# An antibody Fv against proteasome assembly chaperone 4

The binder covers a mostly helical surface of proteasome assembly chaperone 4 from Eurotiomycetidae. Here arginines lie beside nonpolar side chains, bordered by a polar loop and the end of the chain. All structures and outcomes below come from computer modelling and, though plausible, have not been tested by experiment.

Target: MALLKPTELSFPLPKLSHVNLHIHLTCLATSTLIFLTTTSIGDSNVARPMGSFVYAMPDNSNEKSTICSTLYSSPTSIDYATRTARILARRMSIPVYVGCSADFSGMMVEEETEGLTKVVNTIMAEWEKQRQS

Starting Fv: VH: DVQLQESGPSLVKPSQTLSLTCSVTGDSVSAKGWSWIRKFPGNRLEYMGFVAFTGYKYYNPSLKSRISITRDTSKNQYYLDLNSVTTEDTATYYCANKNLDYWGQGTLVTVSA VL: DIVLTQSPATLSVTPGNSVSLSCRASQSAEVFLHWYQQKSHESPRLLIKYITERFSGIPSRFSGSGSGTDFTLSINSVETEDFGMYFCQQDFSFLYTFGGGTKLEIK

Modelled complex:
Amino acid sequence: MALLKPTELSFPLPKLSHVNLHIHLTCLATSTLIFLTTTSIGDSNVARPMGSFVYAMPDNSNEKSTICSTLYSSPTSIDYATRTARILARRMSIPVYVGCSADFSGMMVEEETEGLTKVVNTIMAEWEKQRQS
Amino acid sequence: DVQLQESGPSLVKPSQTLSLTCSVTGDSVSAKGWSWIRKFPGNRLEYMGFVAFTGYKYYNPSLKSRISITRDTSKNQYYLDLNSVTTEDTATYYCANKNLDYWGQGTLVTVSA
Amino acid sequence: DIVLTQSPATLSVTPGNSVSLSCRASQSAEVFLHWYQQKSHESPRLLIKYITERFSGIPSRFSGSGSGTDFTLSINSVETEDFGMYFCQQDFSFLYTFGGGTKLEIK
């Protein structure tokens, strides 16, 4: 059985260019696994936070179109992890796992929104590319 | 490059089934999700539904009892069936990828007695 | 359903001037707001994804902004090739919906 290798993607956050967002993407046959983290220039040894880990899947109910379950939770990342997981499960129409140690506390709403759109767009583009046969 | 081309009848009688084909080139129909959209006279766009690459299907609730979207991987095509049509189903029908990044040219279907 | 309301319905502009087109959602679409152009006898063409992200090959004079329920497409220095219909579209839910469109026409 061949191991699937994760795809690593990275970019500086819009408007906060000293902060880099890192994406680890693993495309499985019927699910997707994602890890998100941030690093800062000039920070040589950041504490190793546990982060958050969530699961989302498409749902046929009228309520939210996804079911989301929290496996691990951290106050600084759970909201971002949950939003990302629900978005991707909806767009990919498969179960998605999102681990997130990224910390966006202290960001303006506009900056956080731009970061989220960049993450979603980047993951979807790569996910679509990997599904070409 | 991925290309989509709609084909099917341009005229359908009321109460019949409208059946359209989307031919996909440049990608595998089984590897992606695919959508149908229609544009009514007067420029109103309506999303009809999709089939995901897994085979999961979503249909617009207003059409749910009448619509079927299916695929044939051997022909690299996917299909729209709309049952019991009326003159209100007269529209230009488009195929597209699931998230509507790229669209076919569209085909006008008129429903008339 | 998320209803998208576009304004104005028609916008007349002299080439070279700049314009803004409005799209308002009946409930939050978060970042799932996209803009399309459709010229006569053509298919819709994606301009902007996720509020602000220009699609491949789209000129830099097109830009998007907004958040949540209020969104704007801006065209700086309109060119003659830009005339046509513009639609906003949301896919926050599986029931994708479109705005009623704004017609951009020469003044």

Numbering is sequential along each chain and follows no antibody scheme. Binder residues carry the label VH or VL, and unlabelled residues belong to the target. Each variant is made from, and compared with, the template, meaning the best design so far.

## The light-chain loops and the rim

What follows from VH D27->S with VL F32->R? VH D27 in CDR-H1 grazes Q132, while VL F32 in CDR-L1 rests against I87 and R91.

Prediction: The variant ranks far worse, and its pose is uncertain. An arginine beside R91 would plausibly be repelled and suit nonpolar I87 poorly, although neither mutation is tested alone.

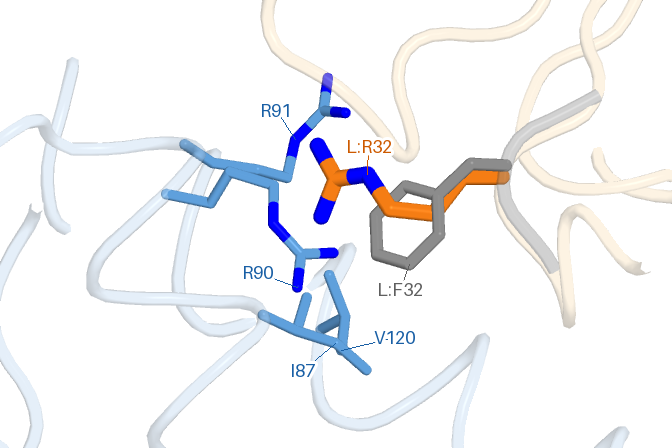
VL F32->R, laid onto the template's pose near I87, R90 and R91, with the old side chain gray, the new one orange and target residues blue. The close-ups each come from a single predicted structure, whose polar contacts are dashed; the discussion ignores those that don't recur across predictions.

How does VH D27->S fare alongside VH F53->W and VL F94->I? VH F53 in CDR-H2 nestles against I94, W127 and R131, and VL F94 in CDR-L3 lies on R90.

Prediction: It is inferior by the score. No reliable pose emerges, so crowding by the larger tryptophan is only one possible cause.

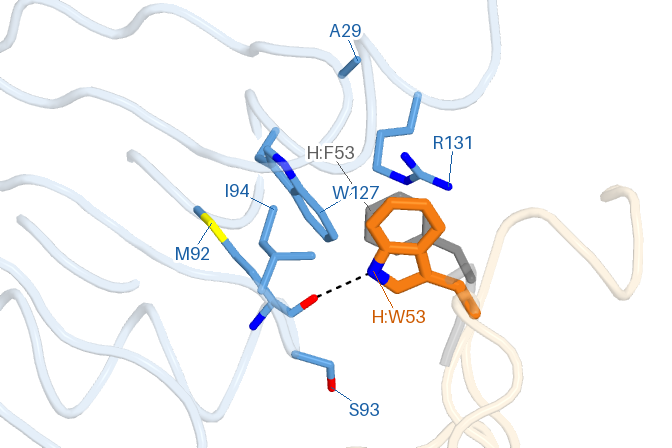
VH F53->W near I94, W127 and R131.

What about VH S28->H with VL V31->S? VH S28 just reaches S133, and VL V31 leans on T117.

Prediction: A weaker binder is expected. The model cannot place it with confidence, but serine may offer the helix too little nonpolar surface.

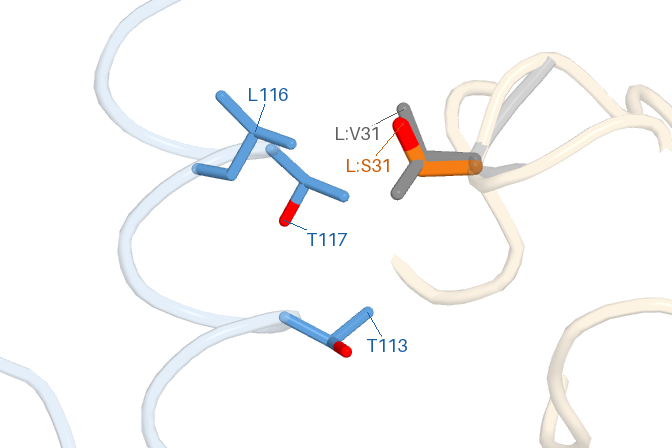
VL V31->S, laid onto the template's pose near T113, L116 and T117.

What do VL E53->T, VL F92->E and VL S93->E do together? VL E53 skims T117 and N121, VL F92 lies against R90 and hydrogen-bonds to it through the binder's backbone, and VL S93 has no lasting contact.

Prediction: Affinity is predicted to be lower, with no dependable pose. Adding acids near an arginine is apparently not sufficient in itself.

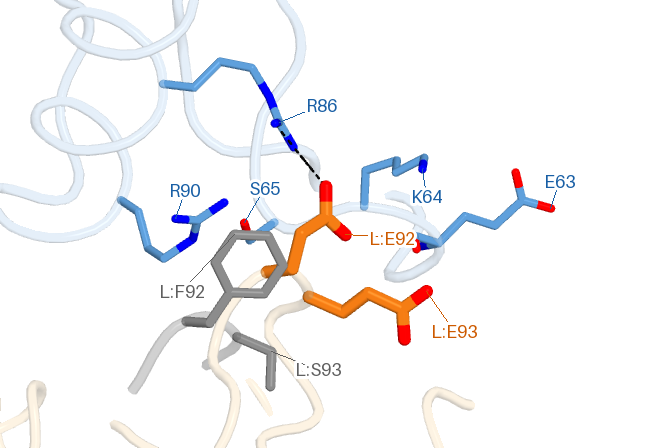
VL F92->E and VL S93->E near E63, K64, R86 and R90.

How does the Fv respond to VH D27->T, VL V31->I and VL T52->S? VH D27 grazes Q132, VL V31 rests on T117, and VL T52 brushes that same threonine.

Prediction: The modelled interface improves, and this becomes the template. VL I31 spans I87, T117 and V120, while the other new residues remain peripheral. VH K32 also gains a salt bridge to E128. Fuller coverage of the nonpolar patch is a likely contributor, though not an isolated one.

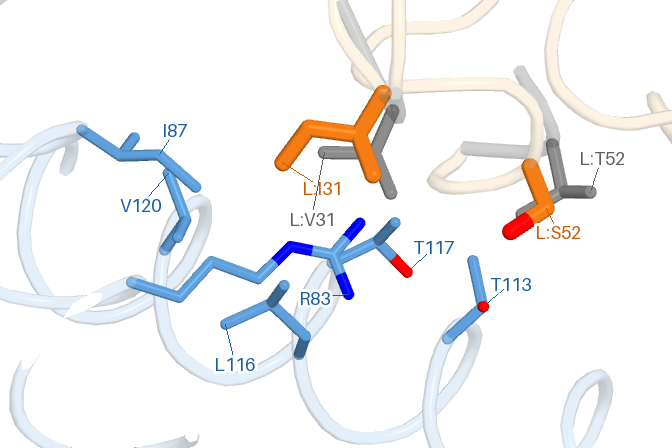
VL V31->I and VL T52->S near I87, L116, T117 and V120.

## The heavy-chain loops and CDR-L3

What comes of VH A31->R, VH N99->Y and VL F94->D? The backbone of VH A31 hydrogen-bonds to R131, VH N99 in CDR-H3 lightly touches R91, M124 and E128, and VL F94 now sits against E63.

Prediction: The variant ranks better, and all three mutations carry forward. VH Y99 lies across R91, M124 and E128 and hydrogen-bonds to the R91 backbone. VH R31 adds hydrogen bonds to the backbone of R131 and S133. These gains may outweigh placing VL D94 near the like charge of E63.

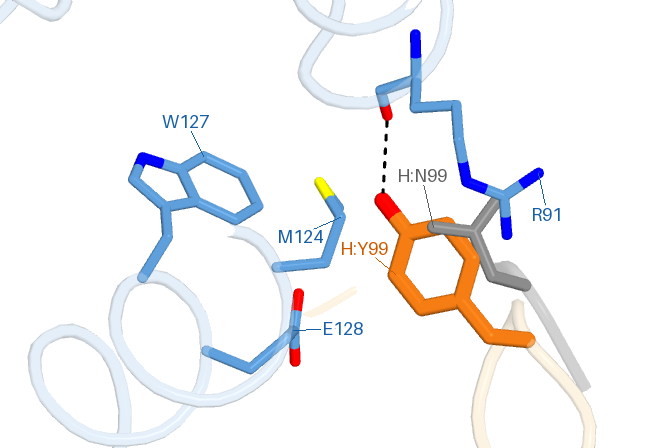
VH N99->Y near R91, M124, W127 and E128.

Does pairing VL F92->Y with VL L95->G matter? VL F92 bonds to R90 through its own backbone, and VL L95 makes no steady contact.

Prediction: The ranking is essentially unchanged, so the template stays. Tyrosine keeps the backbone bond, which needs no particular side chain, and glycine stays clear of the target.

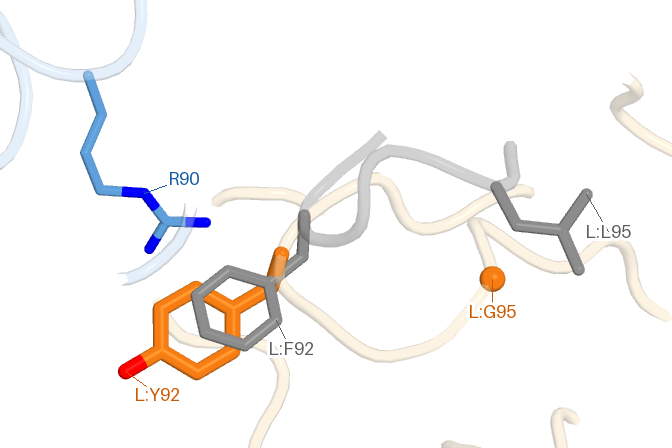
VL F92->Y and VL L95->G near R90.

And VL F92->Y with VH K32->R? Besides the VL F92 bond to R90, this involves VH K32, which touches Q132, forms a salt bridge with E128 and hydrogen-bonds to the E128 backbone.

Prediction: The two designs are level by the score, and neither mutation is kept. VH R32 preserves both links to E128, suggesting that either basic residue serves. VL Y92 reaches K64 without evident net benefit.

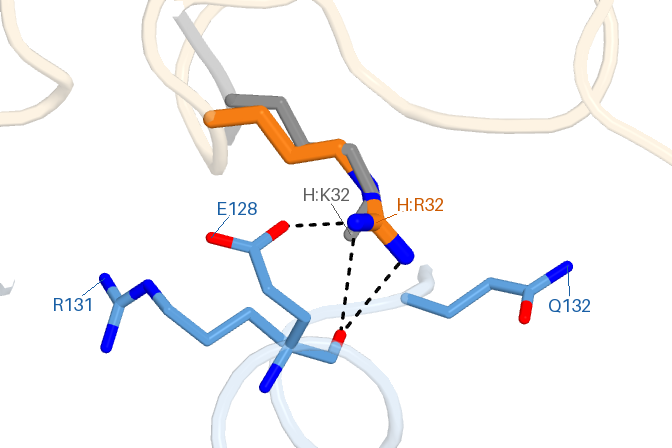
VH K32->R near E128, R131 and Q132.

## CDR-L1 and its neighbours

What does VL E30->D do alone? The glutamate makes only glancing contact with R83.

Prediction: Predicted affinity is higher, giving a new template. The aspartate forms a salt bridge with R83, and VL D94 gains one with R90. The shorter side chain may hold its charge in a better position. The R83 bridge is probably not the whole explanation, since glutamate also makes it in the two preceding variants.

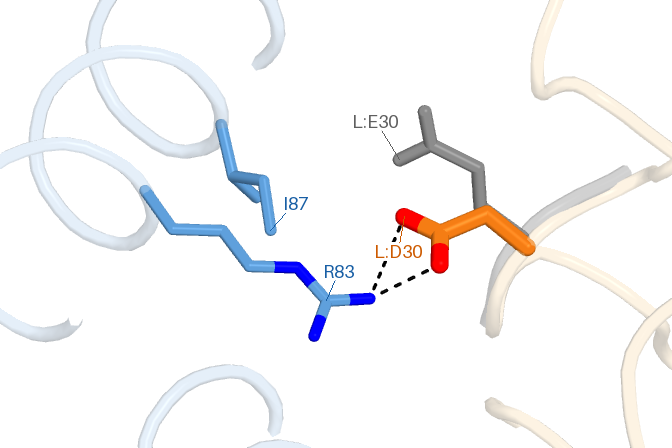
VL E30->D near R83 and I87.

What is the effect of VL F32->V with VL S93->D? VL F32 covers I87 and R91, whereas VL S93 just brushes R90.

Prediction: This variant is superior by the score and takes over as template. VL V32 keeps the I87 contact but leaves R91, and VL D93 settles against K64. VH K98 gains a hydrogen bond to the R91 backbone, and VH Y99 one to E128. A smaller nonpolar residue may let the neighbouring loops seat better, but the mutations share the credit.

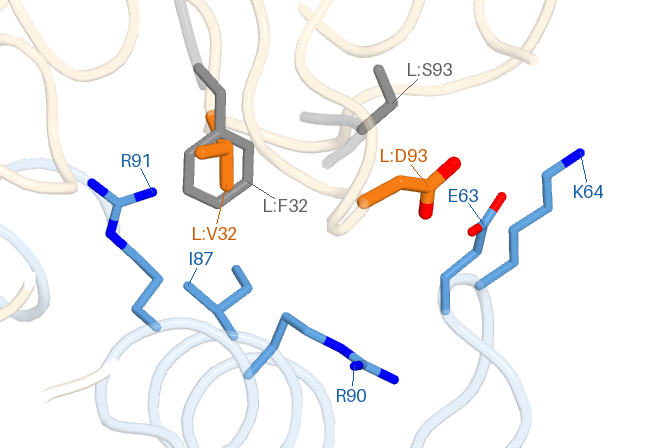
VL F32->V and VL S93->D near K64, I87, R90 and R91.

How do VH T27->G and VL V32->P compare? VH T27 grazes Q132, and VL V32 presses on I87.

Prediction: The variant is expected to be a much weaker binder, and its pose is unreliable. Proline restricts the backbone and glycine loosens it, so either could disturb its loop.

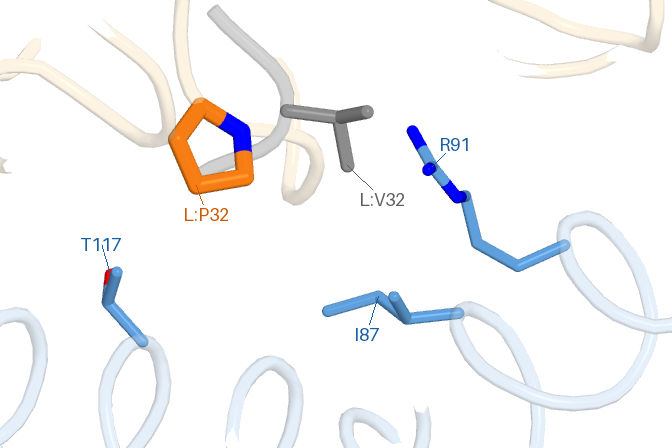
VL V32->P near I87, R91 and T117.

What happens with VH Y56->T, VL I31->M and VL Y50->I? VH Y56 touches N60, and VL I31 covers I87, L116, T117 and V120. VL Y50 in CDR-L2 hydrogen-bonds to R91 and lies against R91, T117, V120 and N121.

Prediction: The modelled interface deteriorates sharply. VH T56 still meets N60, but VL M31 loses steady contact and VL I50 lets go of R91. Flexible methionine may fit the patch poorly, and isoleucine lacks the tyrosine's hydroxyl. Both losses probably matter.

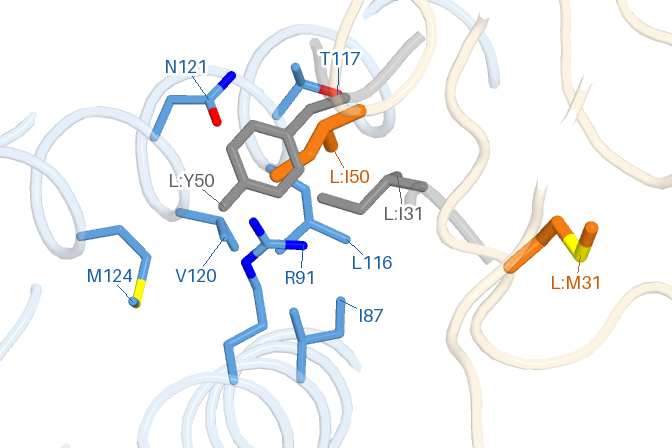
VL Y50->I and VL I31->M near I87, R91, T117, V120 and N121.

## The two flanks and the helices between

Where do VH T27->L and VH R31->K lead? VH T27 skims Q132, while VH R31 lies on R131 and S133 and hydrogen-bonds to the Q132 backbone.

Prediction: Predicted affinity is about the same, and the template stands. VH L27 remains marginal, and VH K31 bonds only through its own backbone, to R131. The arginine's contacts with the target's tail therefore seem dispensable.

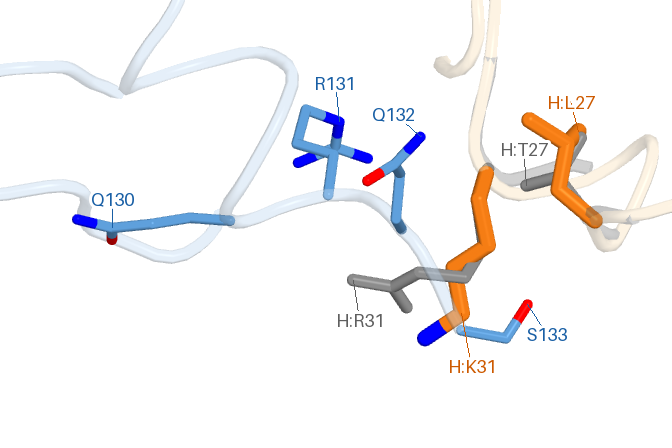
VH R31->K and VH T27->L near R131, Q132 and S133.

What does VL F92->Y do by itself? In this template the phenylalanine only brushes I87 and R90.

Prediction: It ranks no differently to speak of and is not retained. The tyrosine rests against R86, but the two rings appear interchangeable here.

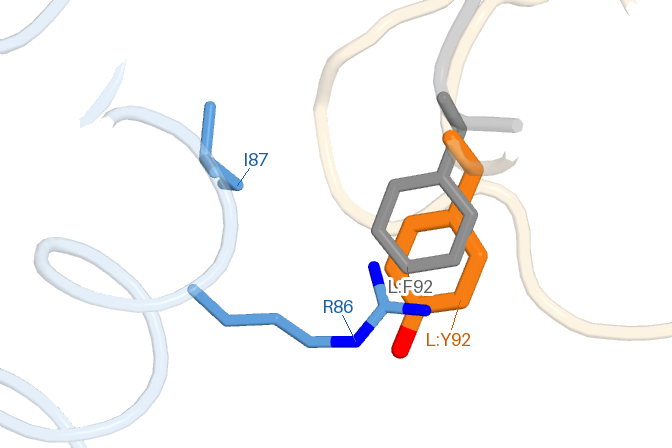
VL F92->Y near R86 and I87.

What results from VH T27->P, VH T54->H and VL I31->Y? VH T27 grazes Q132, VH T54 grazes S93 and I94, and VL I31 sits on I87, L116, T117 and V120.

Prediction: The variant is far inferior by the score. VH P27 loses contact, while VH H54 hydrogen-bonds to the S93 backbone. VL Y31 bonds to R83 and lies along T113, L116 and T117, abandoning I87 and V120. New hydrogen bonds seemingly fail to offset the lost nonpolar fit, though proline may also contribute.

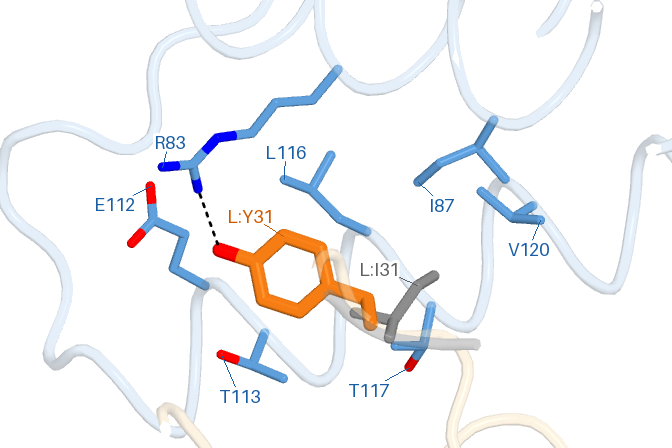
VL I31->Y near R83, I87, T113, L116, T117 and V120.

How does the Fv take VH T27->R with VL L95->R? The old residues make only faint contact, with Q132 and E63 respectively.

Prediction: A stronger binder is expected, and it becomes the template. VH R27 lies against Q132, and VL R95 forms a salt bridge with E63, despite approaching the like charge of K64. Long side chains probably help by reaching these outlying residues, though their separate effects are unknown.

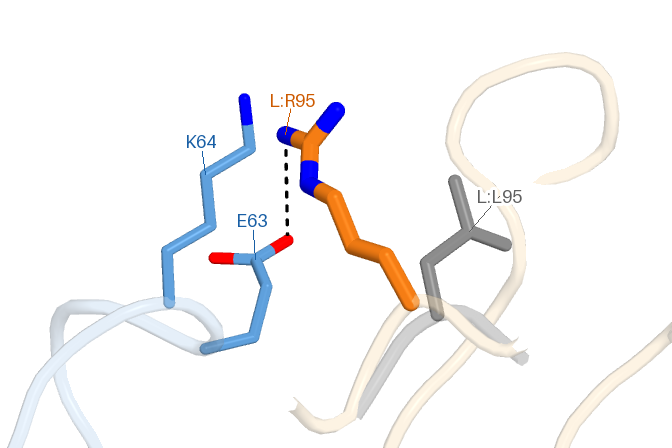
VL L95->R near E63 and K64.

What about VH K32->N with VH K98->L? VH K32 touches R131 and holds E128 by a salt bridge and a bond to its backbone. VH K98 hydrogen-bonds to the R91 backbone.

Prediction: The variant ranks worse, and the template is kept. VH N32 bonds to Q132 instead, and VH L98 scarcely reaches R91. Removing both lysines also leaves VH D101 near the like charge of E128, so lost polar links and repulsion may both play a part.

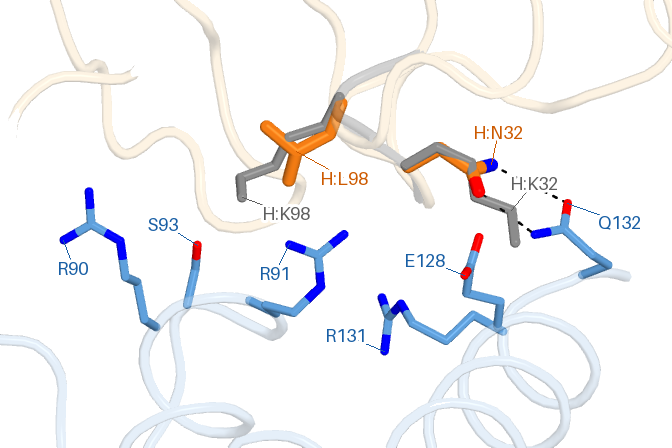
VH K32->N and VH K98->L near R91, E128, R131 and Q132.

## What this target wants

The best design is the template that gained VH R27 and VL R95. It ranks far better than the starting Fv, and its interface is modelled with confidence.

Final Fv: VH: DVQLQESGPSLVKPSQTLSLTCSVTGRSVSRKGWSWIRKFPGNRLEYMGFVAFTGYKYYNPSLKSRISITRDTSKNQYYLDLNSVTTEDTATYYCANKYLDYWGQGTLVTVSA VL: DIVLTQSPATLSVTPGNSVSLSCRASQSADIVLHWYQQKSHESPRLLIKYISERFSGIPSRFSGSGSGTDFTLSINSVETEDFGMYFCQQDFDDRYTFGGGTKLEIK

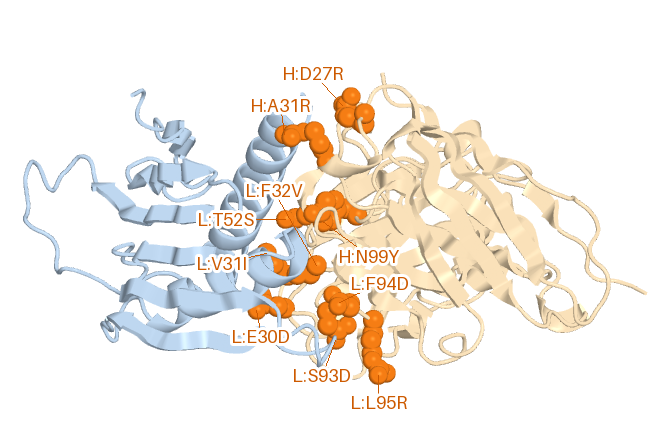
The final complex, with the target pale blue, the binder pale orange and side chains that differ from the start as orange spheres.

The predictions favor surrounding R91 with VL Y50, VL D91, VH K98 and VH Y99, which supply aromatic contact, an opposite charge and hydrogen bonds. Beside these, the patch of I87, L116, T117 and V120 suits branched nonpolar residues, with isoleucine at VL 31 and valine at VL 32. VH F53 covers I94, W127 and R131.

Around this core, the models favor matched charges: aspartate at VL 30 for R83 and at VL 94 for R90, lysine or arginine at VH 32 for E128, and arginine at VL 95 for E63. VH 31 appears to accept either basic residue, and VL 92 either phenylalanine or tyrosine.

The predictions argue against arginine or proline at VL 32, against serine, methionine or tyrosine at VL 31, and against giving up VL Y50, VH F53 or the lysines at VH 32 and VH 98. Each warning comes from variants with several mutations, so the blame on any one position remains an inference.